Substitutions in a minibinder against the Per protein

The target was the Per protein of Corynebacterium glutamicum, or possibly one domain of it.

Target sequence: MTFTTKYQNWPEASAVDLSDVALESDALDAAVDLKTVIGFFRALDTTDAPASRDWASAASDLETLVADLEELADELRARQRQEDAQ

Starting binder sequence: SRAIFRIVGHRLKSIFRELAEANFEEEEEEEEEIEEMSLEELMEEVEEALENLMGKRRGKQLFEALESLLKRMGGEEDIAEFLRIFLRIVRR

The predicted pose of the binder on its target:
Amino acid sequence: MTFTTKYQNWPEASAVDLSDVALESDALDAAVDLKTVIGFFRALDTTDAPASRDWASAASDLETLVADLEELADELRARQRQEDAQ
Amino acid sequence: SRAIFRIVGHRLKSIFRELAEANFEEEEEEEEEIEEMSLEELMEEVEEALENLMGKRRGKQLFEALESLLKRMGGEEDIAEFLRIFLRIVRR
Repeated sequence: MTFTTKYQNWPEASAVDLSDVALESDALDAAVDLKTVIGFFRALDTTDAPASRDWASAASDLETLVADLEELADELRARQRQEDAQ
Repeated sequence: SRAIFRIVGHRLKSIFRELAEANFEEEEEEEEEIEEMSLEELMEEVEEALENLMGKRRGKQLFEALESLLKRMGGEEDIAEFLRIFLRIVRR
């Protein structure tokens, strides 16, 4: 699974259980919550902001995390379809 | 599983810690003030700062969305750590 490989050096990653039936819904819920926060950060005007207020940069980094979570959810759904076909 | 939200919390702290470190200087007195705040005080100050930044309605909406996410990522110490980082950025 590419998600766990990408975050394998983070202590929290060892708690990820790919057999957890809630994992797909948790990943999608986190992505939705992050998108809401990202939307607010991107609405903030950073034209004259100092580097510490580069909300667009923070939003971009969070969008990468959203993509990783959605990819995880897609992988879990594909795995379930494969198991159902057997 | 809560593991996903713990990873999200780690990433949030990392992103905003890096953003805060882009600042060249911090006043020692302000840093000590923030480090001594309780979780309740941190939440009140962050909400007020967001309302000042983007108006009462939208600031409250962002604060509520952020609070909801933070409460799922960890315990009070994790939330407080993030809010200290975030407050340094939004306070001016």

All structures and outcomes described here were computed, and none was measured in an experiment.

Round 1 made the substitution F5L in the binder's first helix, where Phe5 rested against target Asp26 and Ala30. It was predicted to weaken binding. Leucine held no steady contact with the target, suggesting that a flat ring reaches this surface better than a shorter, branched side chain.

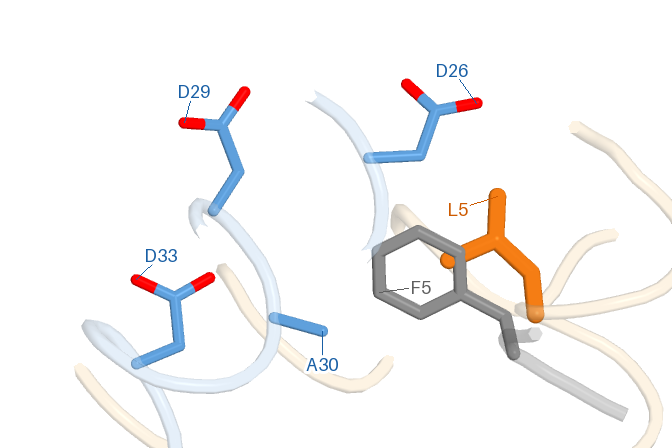
F5L near target Asp26, Asp29, Ala30 and Asp33, with the old side chain gray, the new one orange and target residues blue. Throughout, dashed lines are the polar contacts of just the one model drawn; the text counts only contacts that most of the models share.

Round 2 tried L53Y/F86Y. Binder Leu53 had touched target Leu44, and binder Phe86 had met target Phe41 and Trp55. Predicted binding was much weaker. Tyr53 kept its contact and added a hydrogen bond to target Thr47, but Tyr86 traded both aromatic partners for target Phe40. A hydroxyl may fit poorly among those rings, although neither substitution was tested alone.

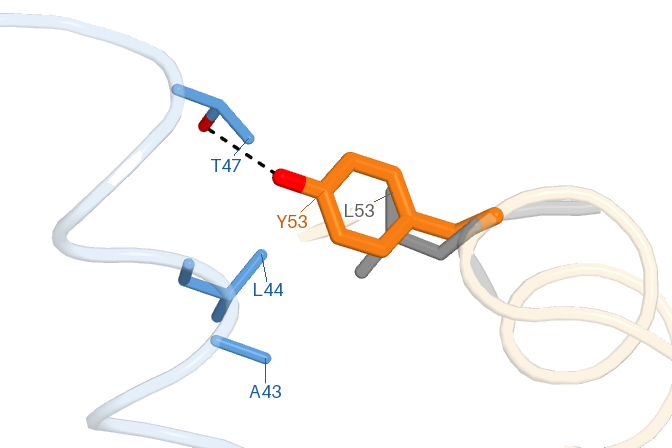
L53Y beside target Ala43, Leu44 and Thr47, with the old binder laid onto the new pose.

In round 3, L62H replaced a leucine in the binder's fourth helix that lay against target Phe40 and Phe41. This was predicted to weaken binding sharply. Histidine touched only Phe40, and binder Phe16 lost target Trp55 and Ala58. The polar ring probably suited this greasy patch poorly and unsettled the packing nearby.

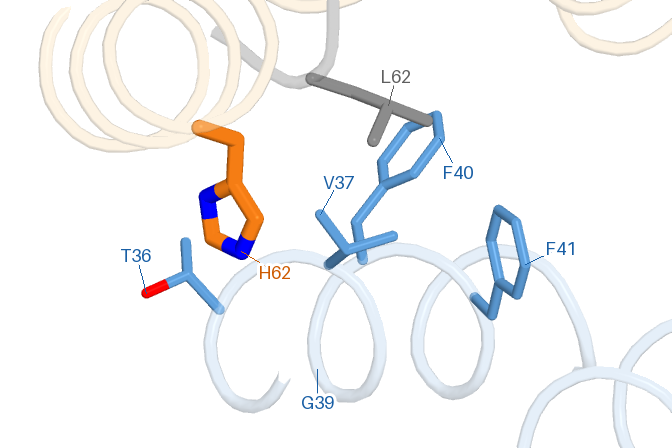
L62H near target Val37, Phe40 and Phe41.

Round 4 tested Q61M at the neighboring binder position, where glutamine touched target Phe40. Predicted binding was essentially unchanged. Methionine met the same ring, so this contact seemed to need no particular polarity.

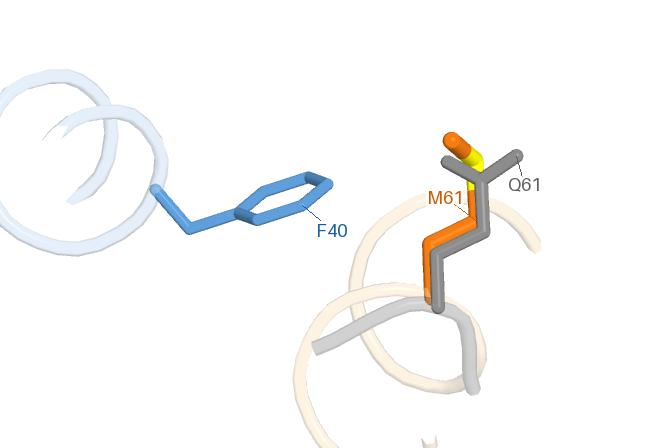
Q61M beside target Phe40.

Round 5 combined F5H/L19Y. Binder Phe5 had contacted target Asp26 and Ala30, while binder Leu19 lay by target Ser52 and Asp54. The pair was predicted to leave binding about the same, and the starting design stayed in place. His5 formed hydrogen bonds to target Asp26 and Asp33, and Tyr19 to target Ser57, Asp61 and the Ala58 backbone. Such bonds may only repay the cost of displacing water, and the binder's N-terminal end also lost contacts.

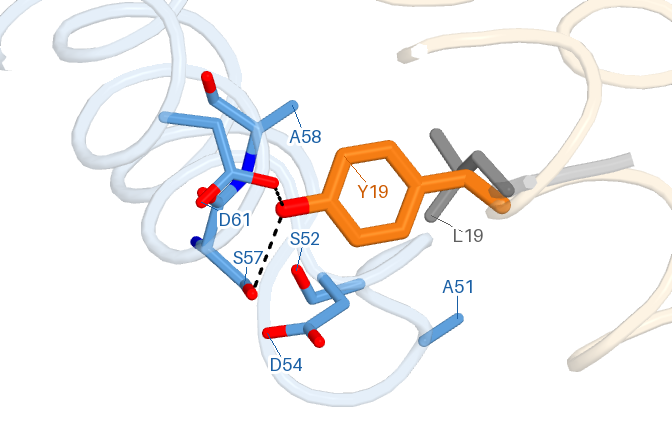
L19Y among target Ser52, Asp54, Ser57, Ala58 and Asp61.

Round 6 introduced A22K/L69A at two lightly engaged binder positions: Ala22 grazed target Ala51, and Leu69 grazed target Asp33 and Leu34. The prediction was for weaker binding. Lys22 reached target Asp54 without a salt bridge, and Ala69 touched Asp33. Removing the leucine may have cost hydrophobic support, but the contacts offered no clear explanation.

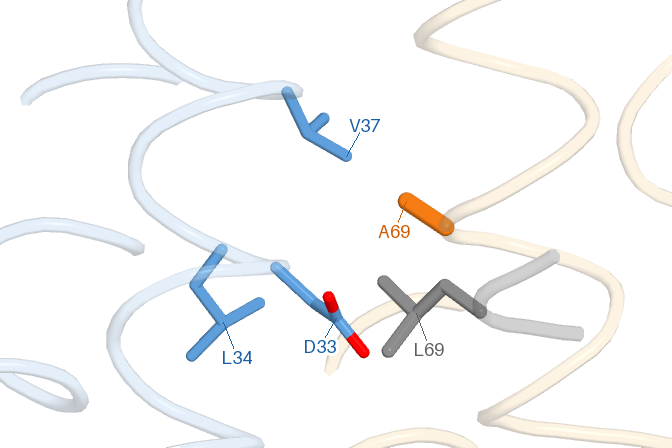
L69A near target Asp33, Leu34 and Val37.

Round 7, F5S/L62I, changed the binder ring next to target Asp26 and Ala30 and the leucine next to target Phe40 and Phe41. Together they were predicted to weaken binding. The binder settled differently, with Ser5 making no lasting contact and Ile62 keeping only Phe40. Both losses echoed earlier rounds, and the second suggested that shape matters at position 62, since isoleucine is as hydrophobic as leucine.

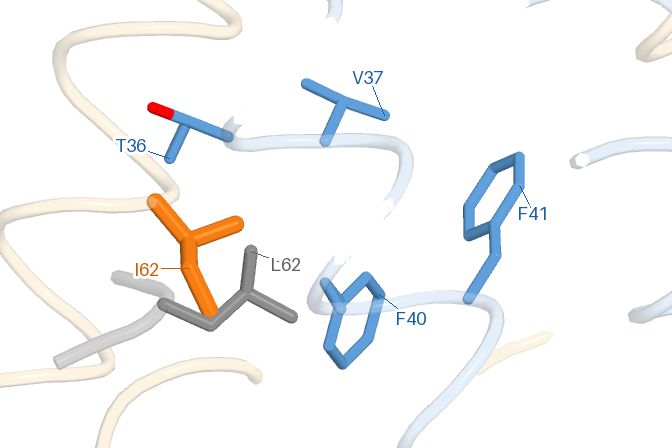
L62I near target Val37, Phe40 and Phe41.

In round 8, F16Y/F86V altered two binder phenylalanines that shared target Phe41 and Trp55, with Phe16 also touching target Ala58. Binding was predicted to weaken greatly. Tyr16 retained only Phe41, and Val86 merely brushed target Phe40. Adding a hydroxyl to one ring while removing the other probably broke up an aromatic cluster.

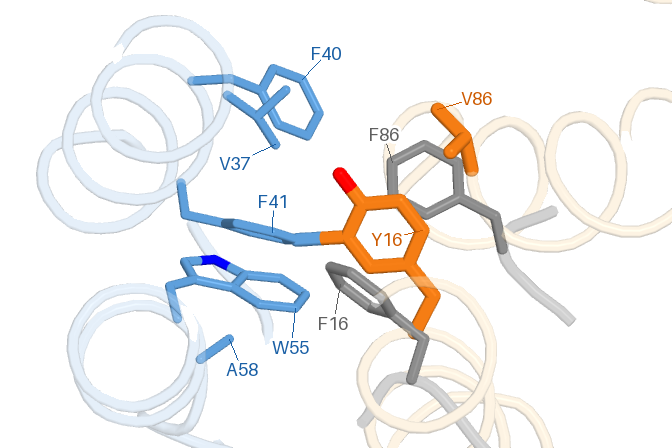
F16Y/F86V with target Phe40, Phe41, Trp55 and Ala58.

Round 9 tried R58T/L62Y. Binder Arg58 had only skimmed target Phe40 and Ala43, while binder Leu62 engaged target Phe40 and Phe41. Predicted binding weakened. Thr58 found no steady partner, and Tyr62 lay against Phe40 and Ala43. Like histidine and isoleucine, tyrosine missed Phe41, which pointed to that contact as leucine's likely advantage.

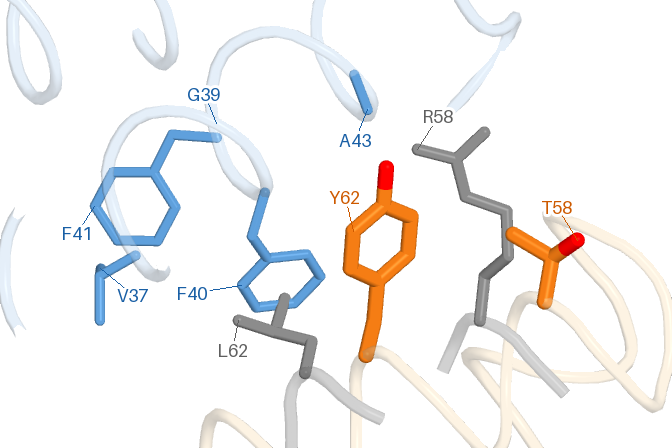
R58T/L62Y near target Phe40, Phe41 and Ala43.

Round 10 made F16H/L69N, replacing the binder ring that met target Phe41, Trp55 and Ala58 and the leucine at the edge of target Asp33 and Leu34. Far weaker binding was predicted. No reliable arrangement of the complex emerged, so new contacts could not be read. Making two hydrophobic positions polar at once was a plausible cause.

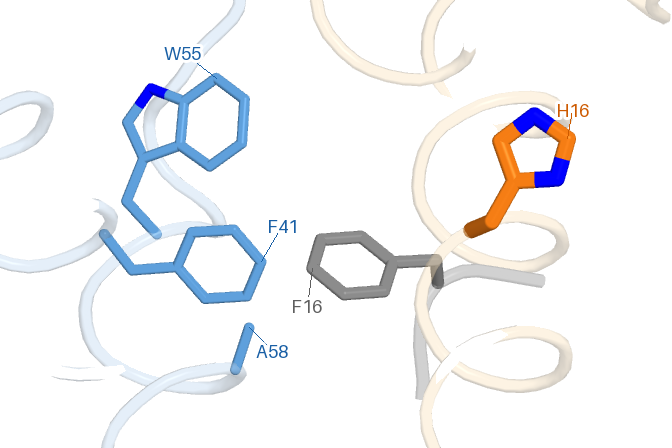
F16H with target Phe41, Trp55 and Ala58.

Round 11 tested A3P at the start of the binder's first helix, where alanine touched target Ala15 and Val16. It was predicted to strengthen binding, and this became the best design so far. Pro3 met target Leu18 instead, and binder Arg2 gained a salt bridge to target Asp26, though some nearby contacts were lost. Proline fits well in a helix's first turn and may have steadied this end.

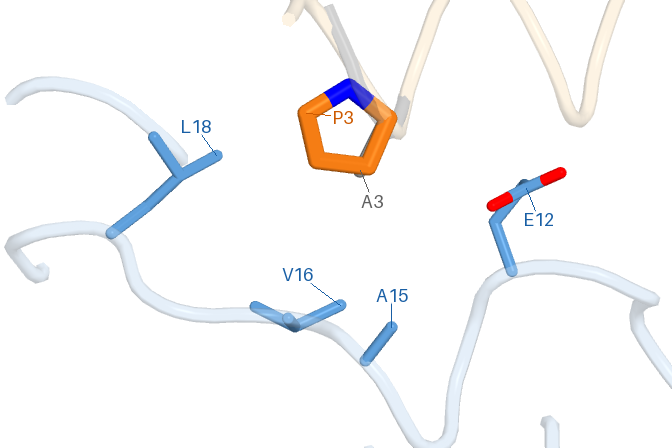
A3P near target Ala15, Val16 and Leu18.

Round 12 added R2F/L69V to the Pro3 design. Binder Arg2 had paired with target Asp26, and binder Leu69 lightly touched target Asp33 and Leu34. The result was a large predicted weakening of binding. The binder moved on the target, and Phe2 had no stable contact, while Val69 touched both Asp33 and Leu34. Losing the salt bridge was a likely contributor, though its effect could not be separated from that of the valine.

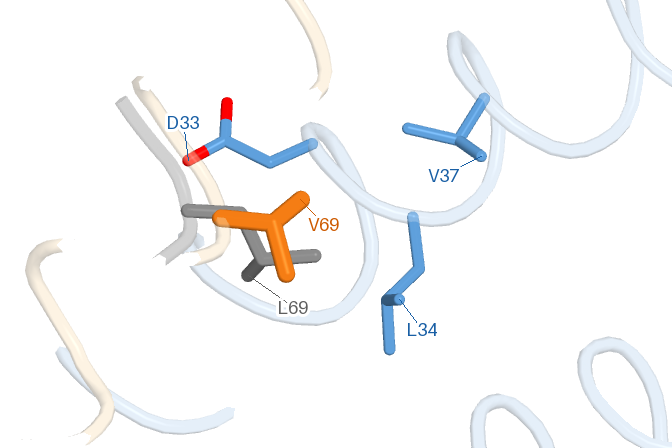
L69V near target Asp33, Leu34 and Val37, with the old binder laid onto the new pose.

Round 13 applied I7F/L19M to the Pro3 design, in which binder Ile7 touched target Trp10 and binder Leu19 touched target Asp54. Stronger binding was predicted, and both substitutions joined the best design so far. Phe7 bridged target Trp10 and Leu65, while Met19 extended along target Arg53, Asp54 and Trp55. The larger ring and the flexible chain probably covered more hydrophobic surface, but either could have supplied most of the gain.

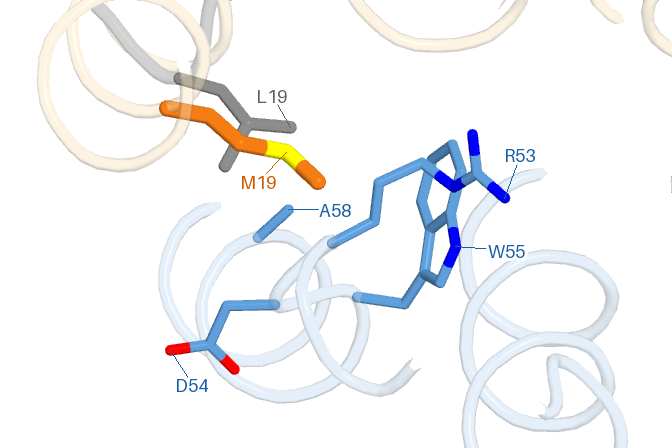
L19M beside target Arg53, Asp54 and Trp55.

In round 14, I4L changed a binder isoleucine lodged among target Trp10, Leu23, Asp26 and Ala27. The swap was predicted to weaken binding. Leucine lost Trp10, and binder Val8 lost target Leu34 and Leu65. Isoleucine's branch near the backbone apparently fitted this site better and helped seat the next helical turn.

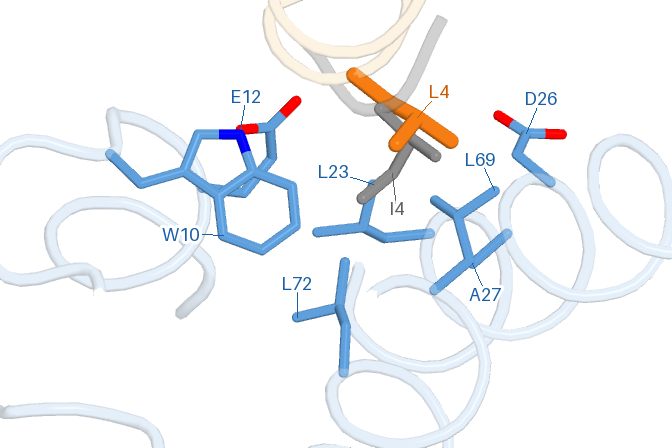
I4L among target Trp10, Leu23, Asp26 and Ala27.

Round 15 tried V90L near the binder's C-terminus, where valine touched target Trp55. Predicted binding hardly changed, and valine was kept. Leu90 preserved that contact and made a backbone hydrogen bond to target Arg53, while binder Arg6 lost its salt bridge to target Glu12. The site seemed to accept either aliphatic residue.

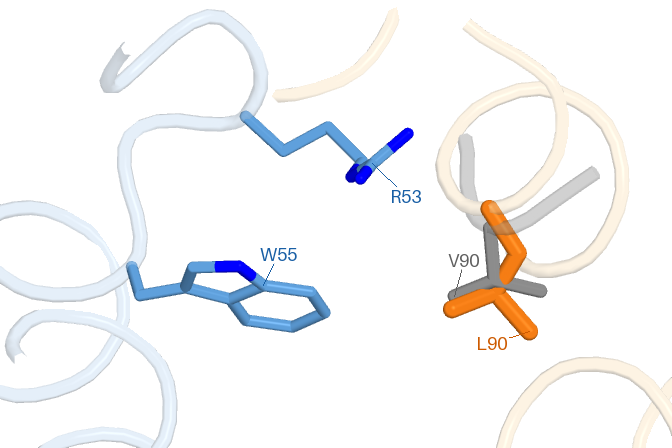
V90L beside target Arg53 and Trp55.

Round 16 combined R11V/L69A. Binder Arg11 lay along target Leu65 and formed a salt bridge with target Asp68, and binder Leu69 touched target Leu34. This was predicted to weaken binding severely. The binder was repositioned, with Val11 contacting target Trp10 and Leu65, and Ala69 contacting target Asp33 and Thr36. The lost charge pair and the lost Leu34 contact may both have mattered.

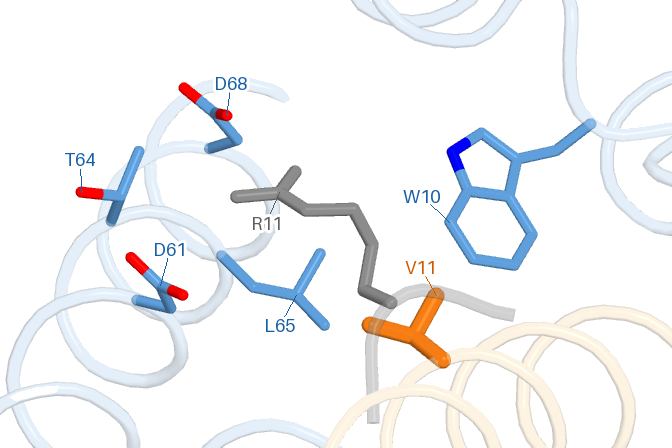
R11V near target Trp10, Leu65 and Asp68.

The best design overall carried A3P/I7F/L19M. It had a confidently modelled interface and was predicted to bind more strongly than the starting design.

Final binder sequence: SRPIFRFVGHRLKSIFREMAEANFEEEEEEEEEIEEMSLEELMEEVEEALENLMGKRRGKQLFEALESLLKRMGGEEDIAEFLRIFLRIVRR

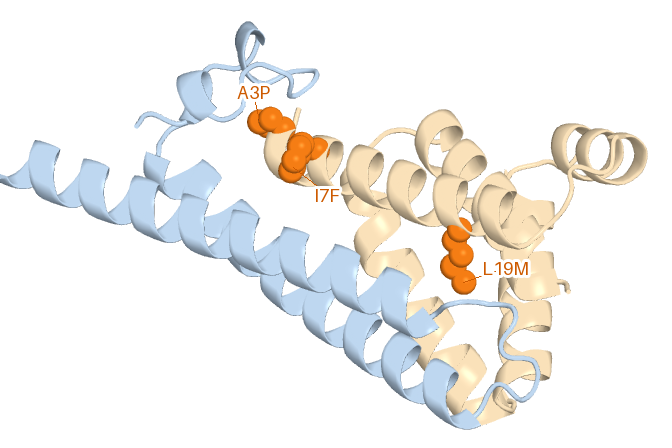
The whole final complex, with the target pale blue, the binder pale orange and side chains that differ from the start as orange spheres.

On this target, the predictions favor closely fitted hydrophobic side chains with a few well-placed positive charges. Along the binder's first helix, they favor Pro3 against target Leu18, Ile4 reaching target Trp10 and Leu23, and a flat ring at position 5 over target Asp26 and Ala30. Binder Phe7, against target Trp10 and Leu65, and binder Met19, reaching target Trp55, were favored as a pair. The target's aromatic patch of Phe40, Phe41 and Trp55 appears best served by leucine at binder position 62 and phenylalanines at 16 and 86. Binder Arg2 and Arg11, opposite target Asp26 and Asp68, look worth keeping, as does binder Leu69. The evidence for positions 2, 11, 16, 69 and 86 came only from paired substitutions.

Binder positions 61 and 90 tolerated the alternatives tried. The predictions argue against putting polar groups into the aromatic patch, shrinking the side chains at binder positions 5, 69 and 86, treating leucine and isoleucine as interchangeable, or expecting extra hydrogen bonds alone to improve a design.